# Nanobody replacements at the surface of a DUF1934 protein

The nanobody covers a mixed surface on a DUF1934 domain-containing protein from Eubacteriales: a largely hydrophobic helical patch, neighbouring strands, and loops bearing histidines and basic residues. Nothing here was measured in a binding experiment, so both the structures and the outcomes are computational predictions.

Target sequence: MKHLSFKGKISEGSSKTNISHKFTVCDNAKRLVIGFSYYPKEVEAAHSLELIENGLEKYNIESDNPSQFLPINNLLTLSFDENGKYRGACHRHPNEQTIIISDEKSTPGIINKQMEAGEWDAVLNVHFAGCEVEYSIEIEEETL

Starting nanobody (VHH): EVQLVESGGGLVQAGGSLRLSCVASGIPLVLFINAWYRQPPGNERDWVATIEDDDTEYADSVKGRFTVSRDNAKNTLYLQMNSLEPEDTATYYCWDEIREIWGQGTLVTVSS

Computed backbone of the complex, before any changes:
């Protein structure tokens, strides 16, 4: 059973970027079990207010109470490529997830299809990062 | 109080079109990242489309068929759905990606 771990940090301002994590899947793999997490989920309140106030100014919006728009959350998700071909995406909000990729019973958003050996890519989709975010991708290859 | 209210769902024939609306109150949509999600019967919610400013992004299964847009004056998010397929049958939800606030949903049923 093969196990890989990717860890990293992303900075505030990395929104709308994708980060590649390439790995190899062996010929006899039956499924992948991916543990994905990132922290923090919620941007600290004082900094969140700075972000909200900057947005209000950018769009010329008046607000008597900017704190009514709290909380603000970071959002990172995973998508996958199998030998350069899209295998699916788990665009979900929990900052701790388990993702299953297999031929029949994959996590929703992942394409069910026979596993192919080769080069895969676990792509971190940074939708919003309002502060520094630490993430972890744990990949376990299961064989029978 | 922040509320997102979806409308425009219904029964439509395969190949047809439908436009969904999401009216927001208590939150200016333009300030945040807005999205559409859908929950097919018996399944979890899946992401459909996202808009931030003028930037849009789509799930591969709907790309080229669906268009997300926003009317800032009406504080309303739209989803134009064309070339509908039975697999598009789901409850569609409006969502604020940053505040993580859901609407109540509107049901779309696509018959063959």
């Amino acid at each position: 059973m093969k196990h890989l771990s990717f860890k990293g940090k992303i900075s505030e301002g990395s929104s709308k970027t994708n980060i590649s994590h390439k790995f190899t899947v062996c010929d006899n793999a039956k499924r992948l079990v991916i543990g994905f997490s990132y922290y923090p989920k919620e941007v600290e309140a004082a900094h969140s207010l700075e972000l909200i106030e900057n947005g209000l100014e950018k769009y010329n919006i008046e607000s008597d109470n900017p704190s009514q728009f709290l909380p603000i959350n970071n959002l990172l998700t995973l998508s996958f490529d199998e030998n350069g071909k899209y295998r699916g995406a788990c665009h979900r909000h929990p900052n701790e997830q388990t993702i299953i990729i297999s031929d029949e019973k994959s996590t929703p958003g992942i394409i069910n299809k026979q596993m192919e050996a080769g080069e895969w890519d676990a792509v971190l989709n940074v939708h919003f990062a309002g502060c520094e975010v630490e993430y972890s991708i744990e990949i376990e290859e299961e064989t029978l | 109080e922040v509320q997102l209210v979806e409308s425009g769902g219904g029964l439509v024939q395969a190949g047809g079109s439908l436009r969904l609306s999401c009216v927001a109150s208590g939150i200016p949509l333009v300030l945040f990242i807005n999205a559409w999600y859908r929950q097919p019967p018996g399944n979890e919610r899946d992401w459909v489309a996202t808009i931030e400013d003028d930037d849009t992004e789509y799930a591969d299964s709907v790309k080229g068929r669906f268009t997300v847009s926003r009317d800032n004056a009406k504080n309303t998010l739209y989803l134009q759905m064309n070339s509908l397929e039975p697999e598009d049958t789901a409850t569609y939800y409006c969502w604020d990606e940053i505040r993580e606030i859901w609407g109540q949903g509107t049901l779309v049923t696509v018959s063959s």

Numbering runs sequentially along each chain rather than following an antibody scheme. Each variant is made from, and compared with, the best design so far, called the parent.

## 1. N34V and R99H

Combining N34V in CDR1 with R99H in CDR3 is predicted to be damaging. In the parent, Asn34 has no lasting target contact, while Arg99 lies against target Phe69 and Leu70 and hydrogen-bonds to their backbone. The variant cannot be placed reliably on the target, so there are no new contacts to interpret and neither replacement can be singled out.

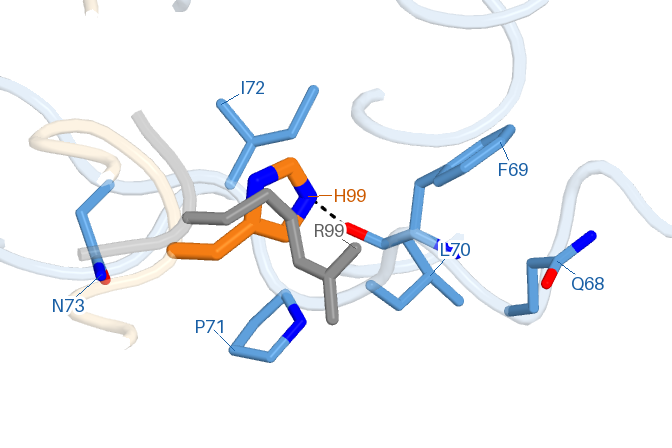
R99H near target Gln68 through Asn73, with the old side chain gray, the new one orange and target residues blue. Here and below, any dashes link polar atoms that lie close in one sampled model; the text counts only contacts that most of the models share.

## 2. V30P and F32D

The CDR1 pair V30P and F32D is predicted to be severely damaging. Val30 normally rests on target Tyr59, and Phe32 on target Phe69. The variant's position is too uncertain to assign contacts. Proline may constrain the loop, and aspartate brings charge to a hydrophobic patch, but both explanations are inferences.

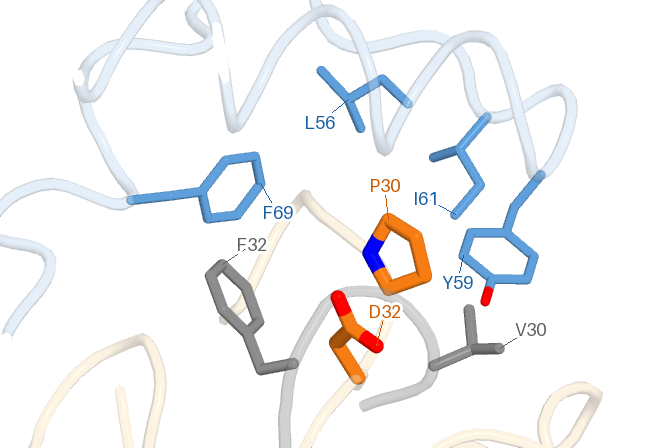
V30P and F32D, with the variant laid onto the earlier design's pose, near target Leu56, Tyr59, Ile61 and Phe69.

## 3. P28Y and E52Y

P28Y in CDR1 and E52Y in CDR2 are predicted to be tolerated together. Tyr28 keeps the proline's contacts with target Ile61 and Phe69 and also reaches Leu56. Tyr52 still touches target Lys16 but cannot form the glutamate's salt bridge, while binder Ile33 picks up target His127. Added packing may offset the lost charge pair. The parent stays as it is.

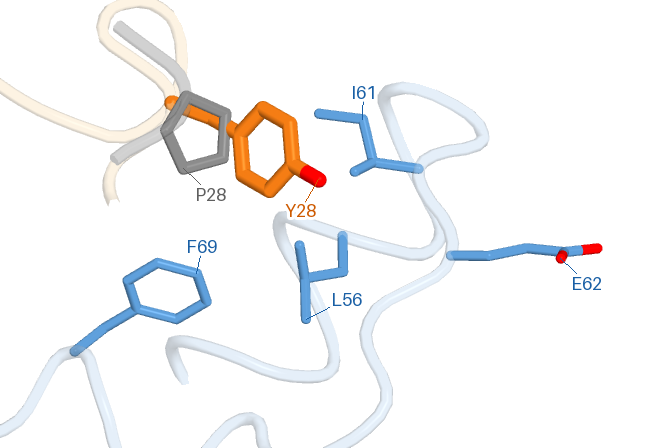
P28Y beside target Leu56, Ile61, Glu62 and Phe69.

## 4. E52D and D55S

Making E52D and D55S in CDR2 is predicted to be advantageous. Both original residues form salt bridges with target Lys16. The shorter Asp52 keeps its bridge, Ser55 makes no steady contact, and binder Glu97 gains packing against target His91. Less crowding of negative charge around the lysine could help, though the two effects cannot be separated. Both replacements are carried forward.

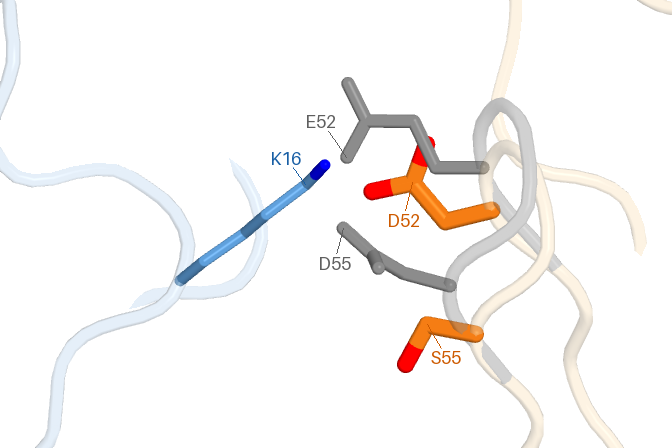
E52D and D55S beside target Lys16.

## 5. T50A and I98S

With T50A in CDR2 and I98S in CDR3, the change is predicted to be damaging. Thr50 only grazes target His91, and alanine loses even that. Ile98 sits against target Ile72 and Phe128, with its backbone hydrogen-bonded to Asn73, whereas Ser98 merely brushes Pro71 and Asn73. Neighbouring binder Glu97 also loses its hold on target Leu75 and His91, suggesting that this stretch of CDR3 loosens.

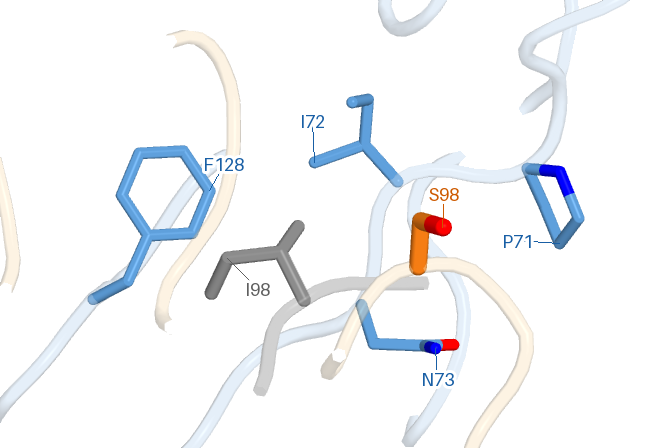
I98S among target Pro71, Ile72, Asn73 and Phe128.

## 6. D53L

On its own, D53L in CDR2 is predicted to be highly damaging. In the current parent, Asp53 forms a salt bridge with target Lys16 and a hydrogen bond with Tyr59. Leucine touches both residues but can make neither bond. The likely lesson is that this site needs polar partners, and nonpolar contact is a poor substitute.

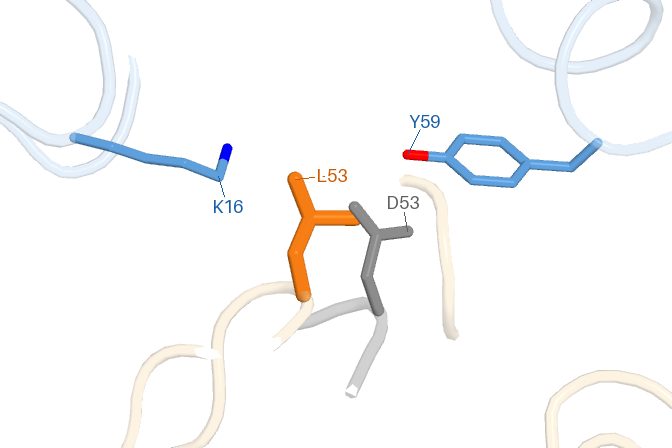
D53L beside target Lys16 and Tyr59.

## 7. W95D

W95D, in CDR3, is predicted to be strongly advantageous. Trp95 both packs against and hydrogen-bonds to target His93. Aspartate keeps a hydrogen bond without the packing, and binder Arg99 stops packing against target Leu70. A compact carboxylate may suit the histidine better than a bulky indole, but the contacts do not explain so large a gain. Asp95 becomes part of the parent.

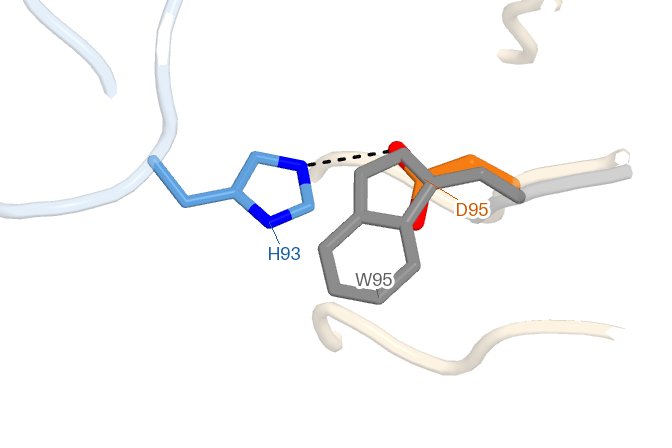
W95D beside target His93.

## 8. I33L and E100W

Pairing I33L in CDR1 with E100W in CDR3 is predicted to be damaging. Leu33 touches target His127 just as isoleucine does. Glu100 lies against target His93 and forms a salt bridge with Lys41; tryptophan trades that bridge for a hydrogen bond to His93 and contact with Pro94. The lost charge pair is the more visible suspect, although Leu33 may contribute.

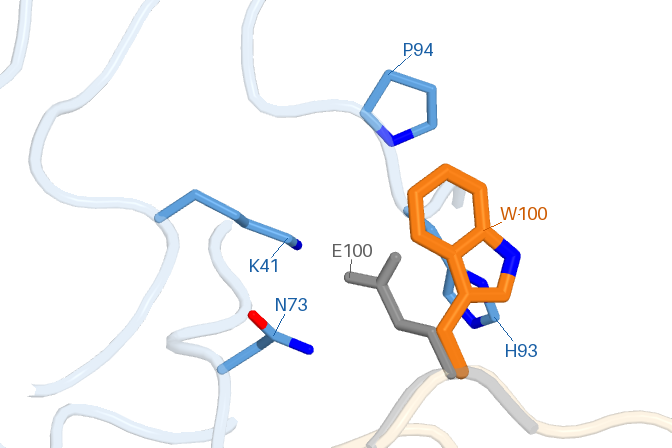
E100W among target Lys41, Asn73, His93 and Pro94.

## 9. L31I and D52Q

Together, L31I in CDR1 and D52Q in CDR2 are predicted to be tolerated. Ile31 retains the leucine's contacts with target Gly55 and Leu56 but not Tyr59. Gln52 gives up the salt bridge to target Lys16, instead resting against it and hydrogen-bonding to the backbone of His127. Binder Arg99 loses its bond to target Leu70. Position 52 appears able to manage without a charge, but with no net gain the parent is kept.

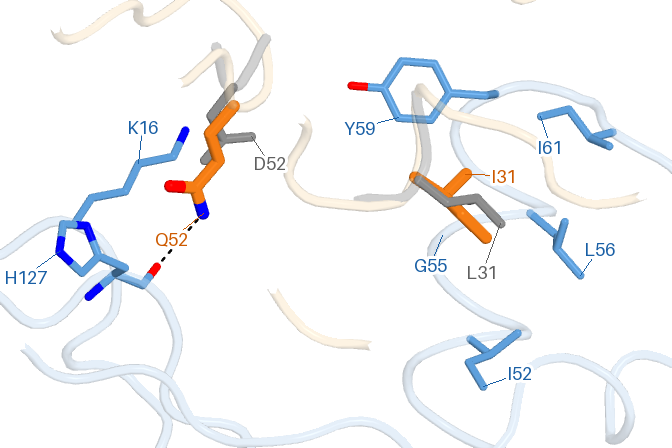
L31I and D52Q near target Lys16, Ile52, Gly55, Leu56, Tyr59, Ile61 and His127.

## 10. I98L

The CDR3 replacement I98L is predicted to be tolerated, with no real change. Leucine reproduces the packing against target Ile72 and Phe128 and the backbone hydrogen bonds to Asn73, though binder Arg99 again loses its bond to target Leu70. Hydrophobic bulk seems to matter more here than where the side chain branches. The parent keeps Ile98.

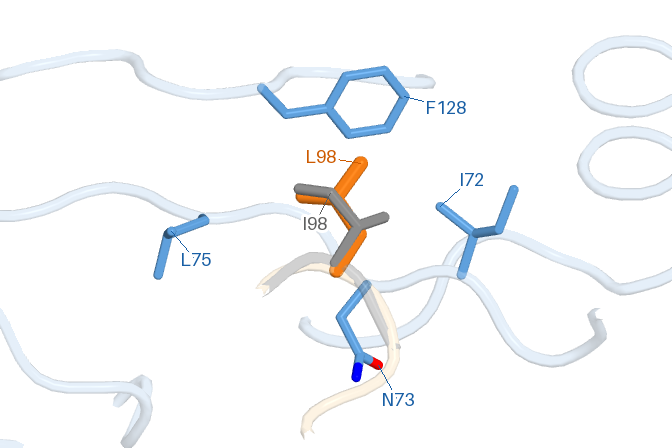
I98L among target Ile72, Asn73, Leu75 and Phe128.

## 11. P28F and E97T

A variant carrying P28F in CDR1 and E97T in CDR3 is predicted to be very damaging. Phe28 touches target Ile61 and Phe69, as proline does. Glu97 packs against target Leu75 and His91 and hydrogen-bonds to the latter, while the shorter threonine only skims Leu75 and His93. Contacts shift elsewhere too, including a new salt bridge from binder Asp53 to target Lys58. Since an aromatic residue at 28 is accommodated in variant 3, losing Glu97 is the likelier cause.

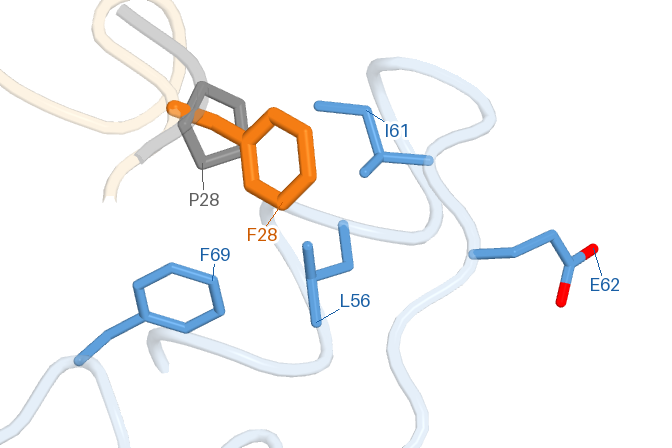
P28F beside target Leu56, Ile61, Glu62 and Phe69.

## 12. L31K and F32L

L31K and F32L, neighbours in CDR1, are predicted to be severely damaging as a pair. Leu31 covers Gly55, Leu56 and Tyr59 on the target helix, but lysine keeps only Tyr59. Leu32 loses the phenylalanine's contact with target Phe69. Binder Pro28 also leaves Phe69, and binder Asp53 loses its hydrogen bond to Tyr59. Adding charge while removing an aromatic ring plausibly unseats the loop from this hydrophobic patch.

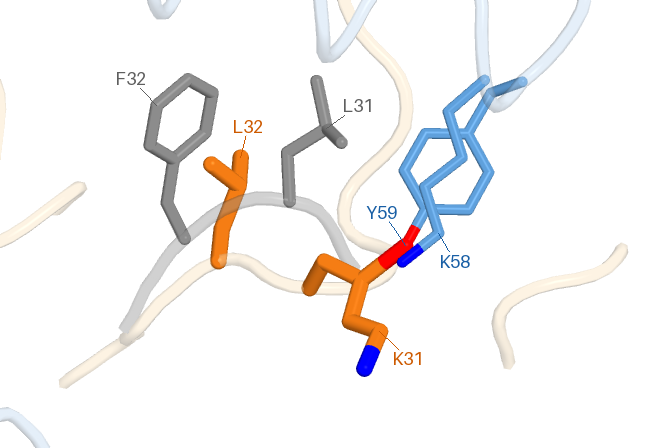
L31K and F32L near target Lys58 and Tyr59, with the old binder laid onto the new pose.

## 13. F32I and E100M

Introducing F32I in CDR1 alongside E100M in CDR3 is predicted to be damaging. Isoleucine fails to keep the contact between Phe32 and target Phe69. Met100 lies against target Asn73 and His93 but lacks the glutamate's salt bridge to Lys41. Binder Arg99 also exchanges hydrogen bonds to target Gln68 and Leu70 for contact with Pro71. Either replacement could account for the decline.

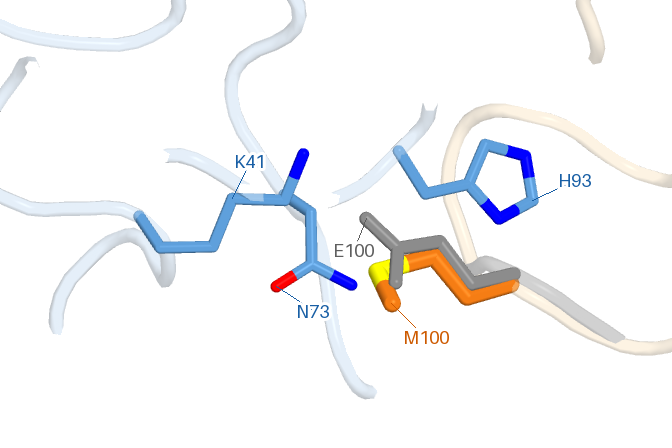
E100M near target Lys41, Asn73 and His93.

## 14. N34M and R99A

N34M in CDR1 with R99A in CDR3 is predicted to be advantageous. Neither Asn34 nor Met34 has a steady target contact. Arg99 packs against target Phe69 and hydrogen-bonds to the backbone from Gln68 to Leu70, whereas alanine only brushes Phe69, Pro71 and Asn73.

Elsewhere, binder Val2 reaches target Gln68, Thr50 hydrogen-bonds to target His91, and Glu100 meets target Asn73, while Ile98 loses target Ile72. The binder may settle differently, or methionine may support it from within. The contacts do not decide this, but Arg99 is evidently dispensable here. Both replacements enter the parent.

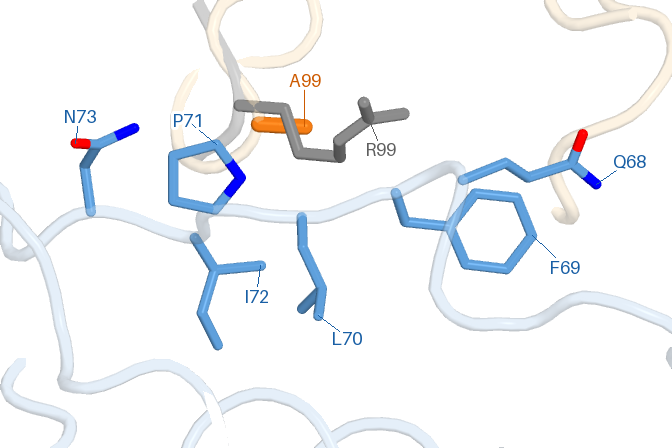
R99A beside target Gln68, Phe69, Leu70, Pro71, Ile72 and Asn73.

## 15. V30D and F32Y

The CDR1 combination V30D and F32Y is predicted to be damaging. Asp30 keeps the valine's contact with target Tyr59 and adds Ile61, placing a charge beside nonpolar groups. Tyr32 hydrogen-bonds to the backbone of target Phe69 in place of the phenylalanine's packing, and binder Val2 loses target Gln68. Extra polarity probably suits this patch poorly, even when it brings a new bond.

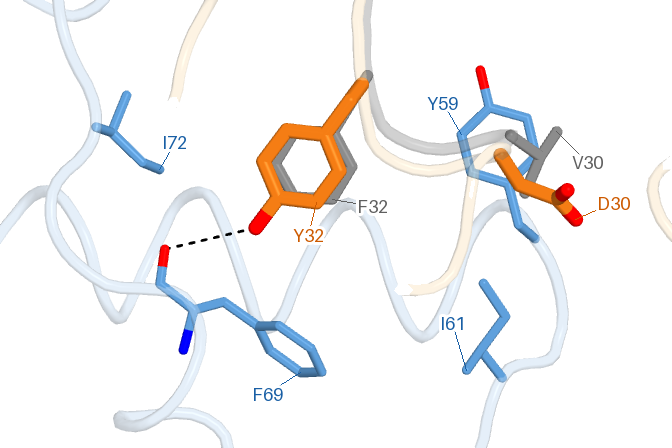
V30D and F32Y near target Tyr59, Ile61, Phe69 and Ile72.

## 16. L31I

Taken alone, L31I in CDR1 is predicted to be tolerated. This time isoleucine matches the leucine's contacts with target Gly55, Leu56 and Tyr59. Binder Asp60 gains contact with target Tyr86, while binder Thr50 loses its hydrogen bond to target His91. Either aliphatic side chain appears to fit the helix, and Leu31 stays in the parent.

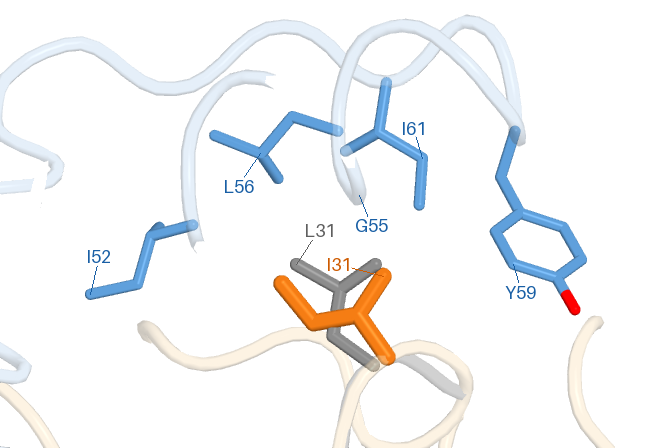
L31I against target Ile52, Gly55, Leu56, Tyr59 and Ile61.

## 17. I98S

As a single CDR3 replacement, I98S is predicted to be strongly damaging. Serine preserves the backbone hydrogen bonds to target Asn73 but loses the isoleucine's packing against Phe128. Binder Thr50 loses its bond to target His91 and binder Glu100 leaves Asn73, and new contacts elsewhere do not compensate. Read alongside the tolerated leucine, this suggests that position 98 needs a hydrophobic side chain as well as a well-placed backbone.

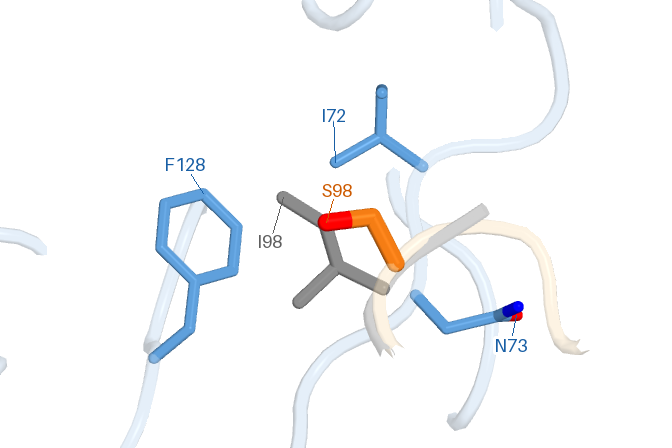
I98S beside target Ile72, Asn73 and Phe128.

## The resulting design and what this target favors

The best design overall is variant 14, which carries N34M, E52D, D55S, W95D and R99A. It is predicted to be far better than the starting nanobody, and its interface is modelled with confidence.

Final sequence: EVQLVESGGGLVQAGGSLRLSCVASGIPLVLFIMAWYRQPPGNERDWVATIDDDSTEYADSVKGRFTVSRDNAKNTLYLQMNSLEPEDTATYYCDDEIAEIWGQGTLVTVSS

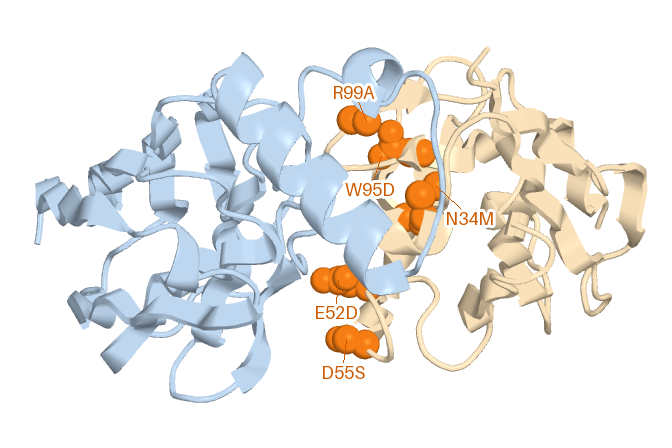
The whole final complex, with the target pale blue, the binder pale orange and side chains that differ from the start shown as orange spheres.

Against the target's helical patch, from Gly55 to Phe69, the predictions favor a hydrophobic CDR1: valine at 30, leucine or isoleucine at 31, and phenylalanine at 32. Every variant that replaces Phe32 or puts a charge at 30 or 31 fares worse, although each contains a second replacement.

Around target Lys16, they favor keeping binder Asp53 rather than making it hydrophobic. Position 52 is more forgiving, and the acid at 55 appears unnecessary.

In CDR3, the predictions favor acidic residues facing the target's histidines and lysine: Asp95 at His93, Glu97 at His91 and Glu100 at Lys41. The evidence is most direct for Asp95. Position 98 calls for isoleucine or leucine against target Phe128, with its backbone bonded to Asn73, while 99 can be as small as alanine when paired with Met34. The changes they most consistently disfavor are making the hydrophobic contacts polar, shrinking residue 98 to serine, and removing the acids at 53, 97 or 100.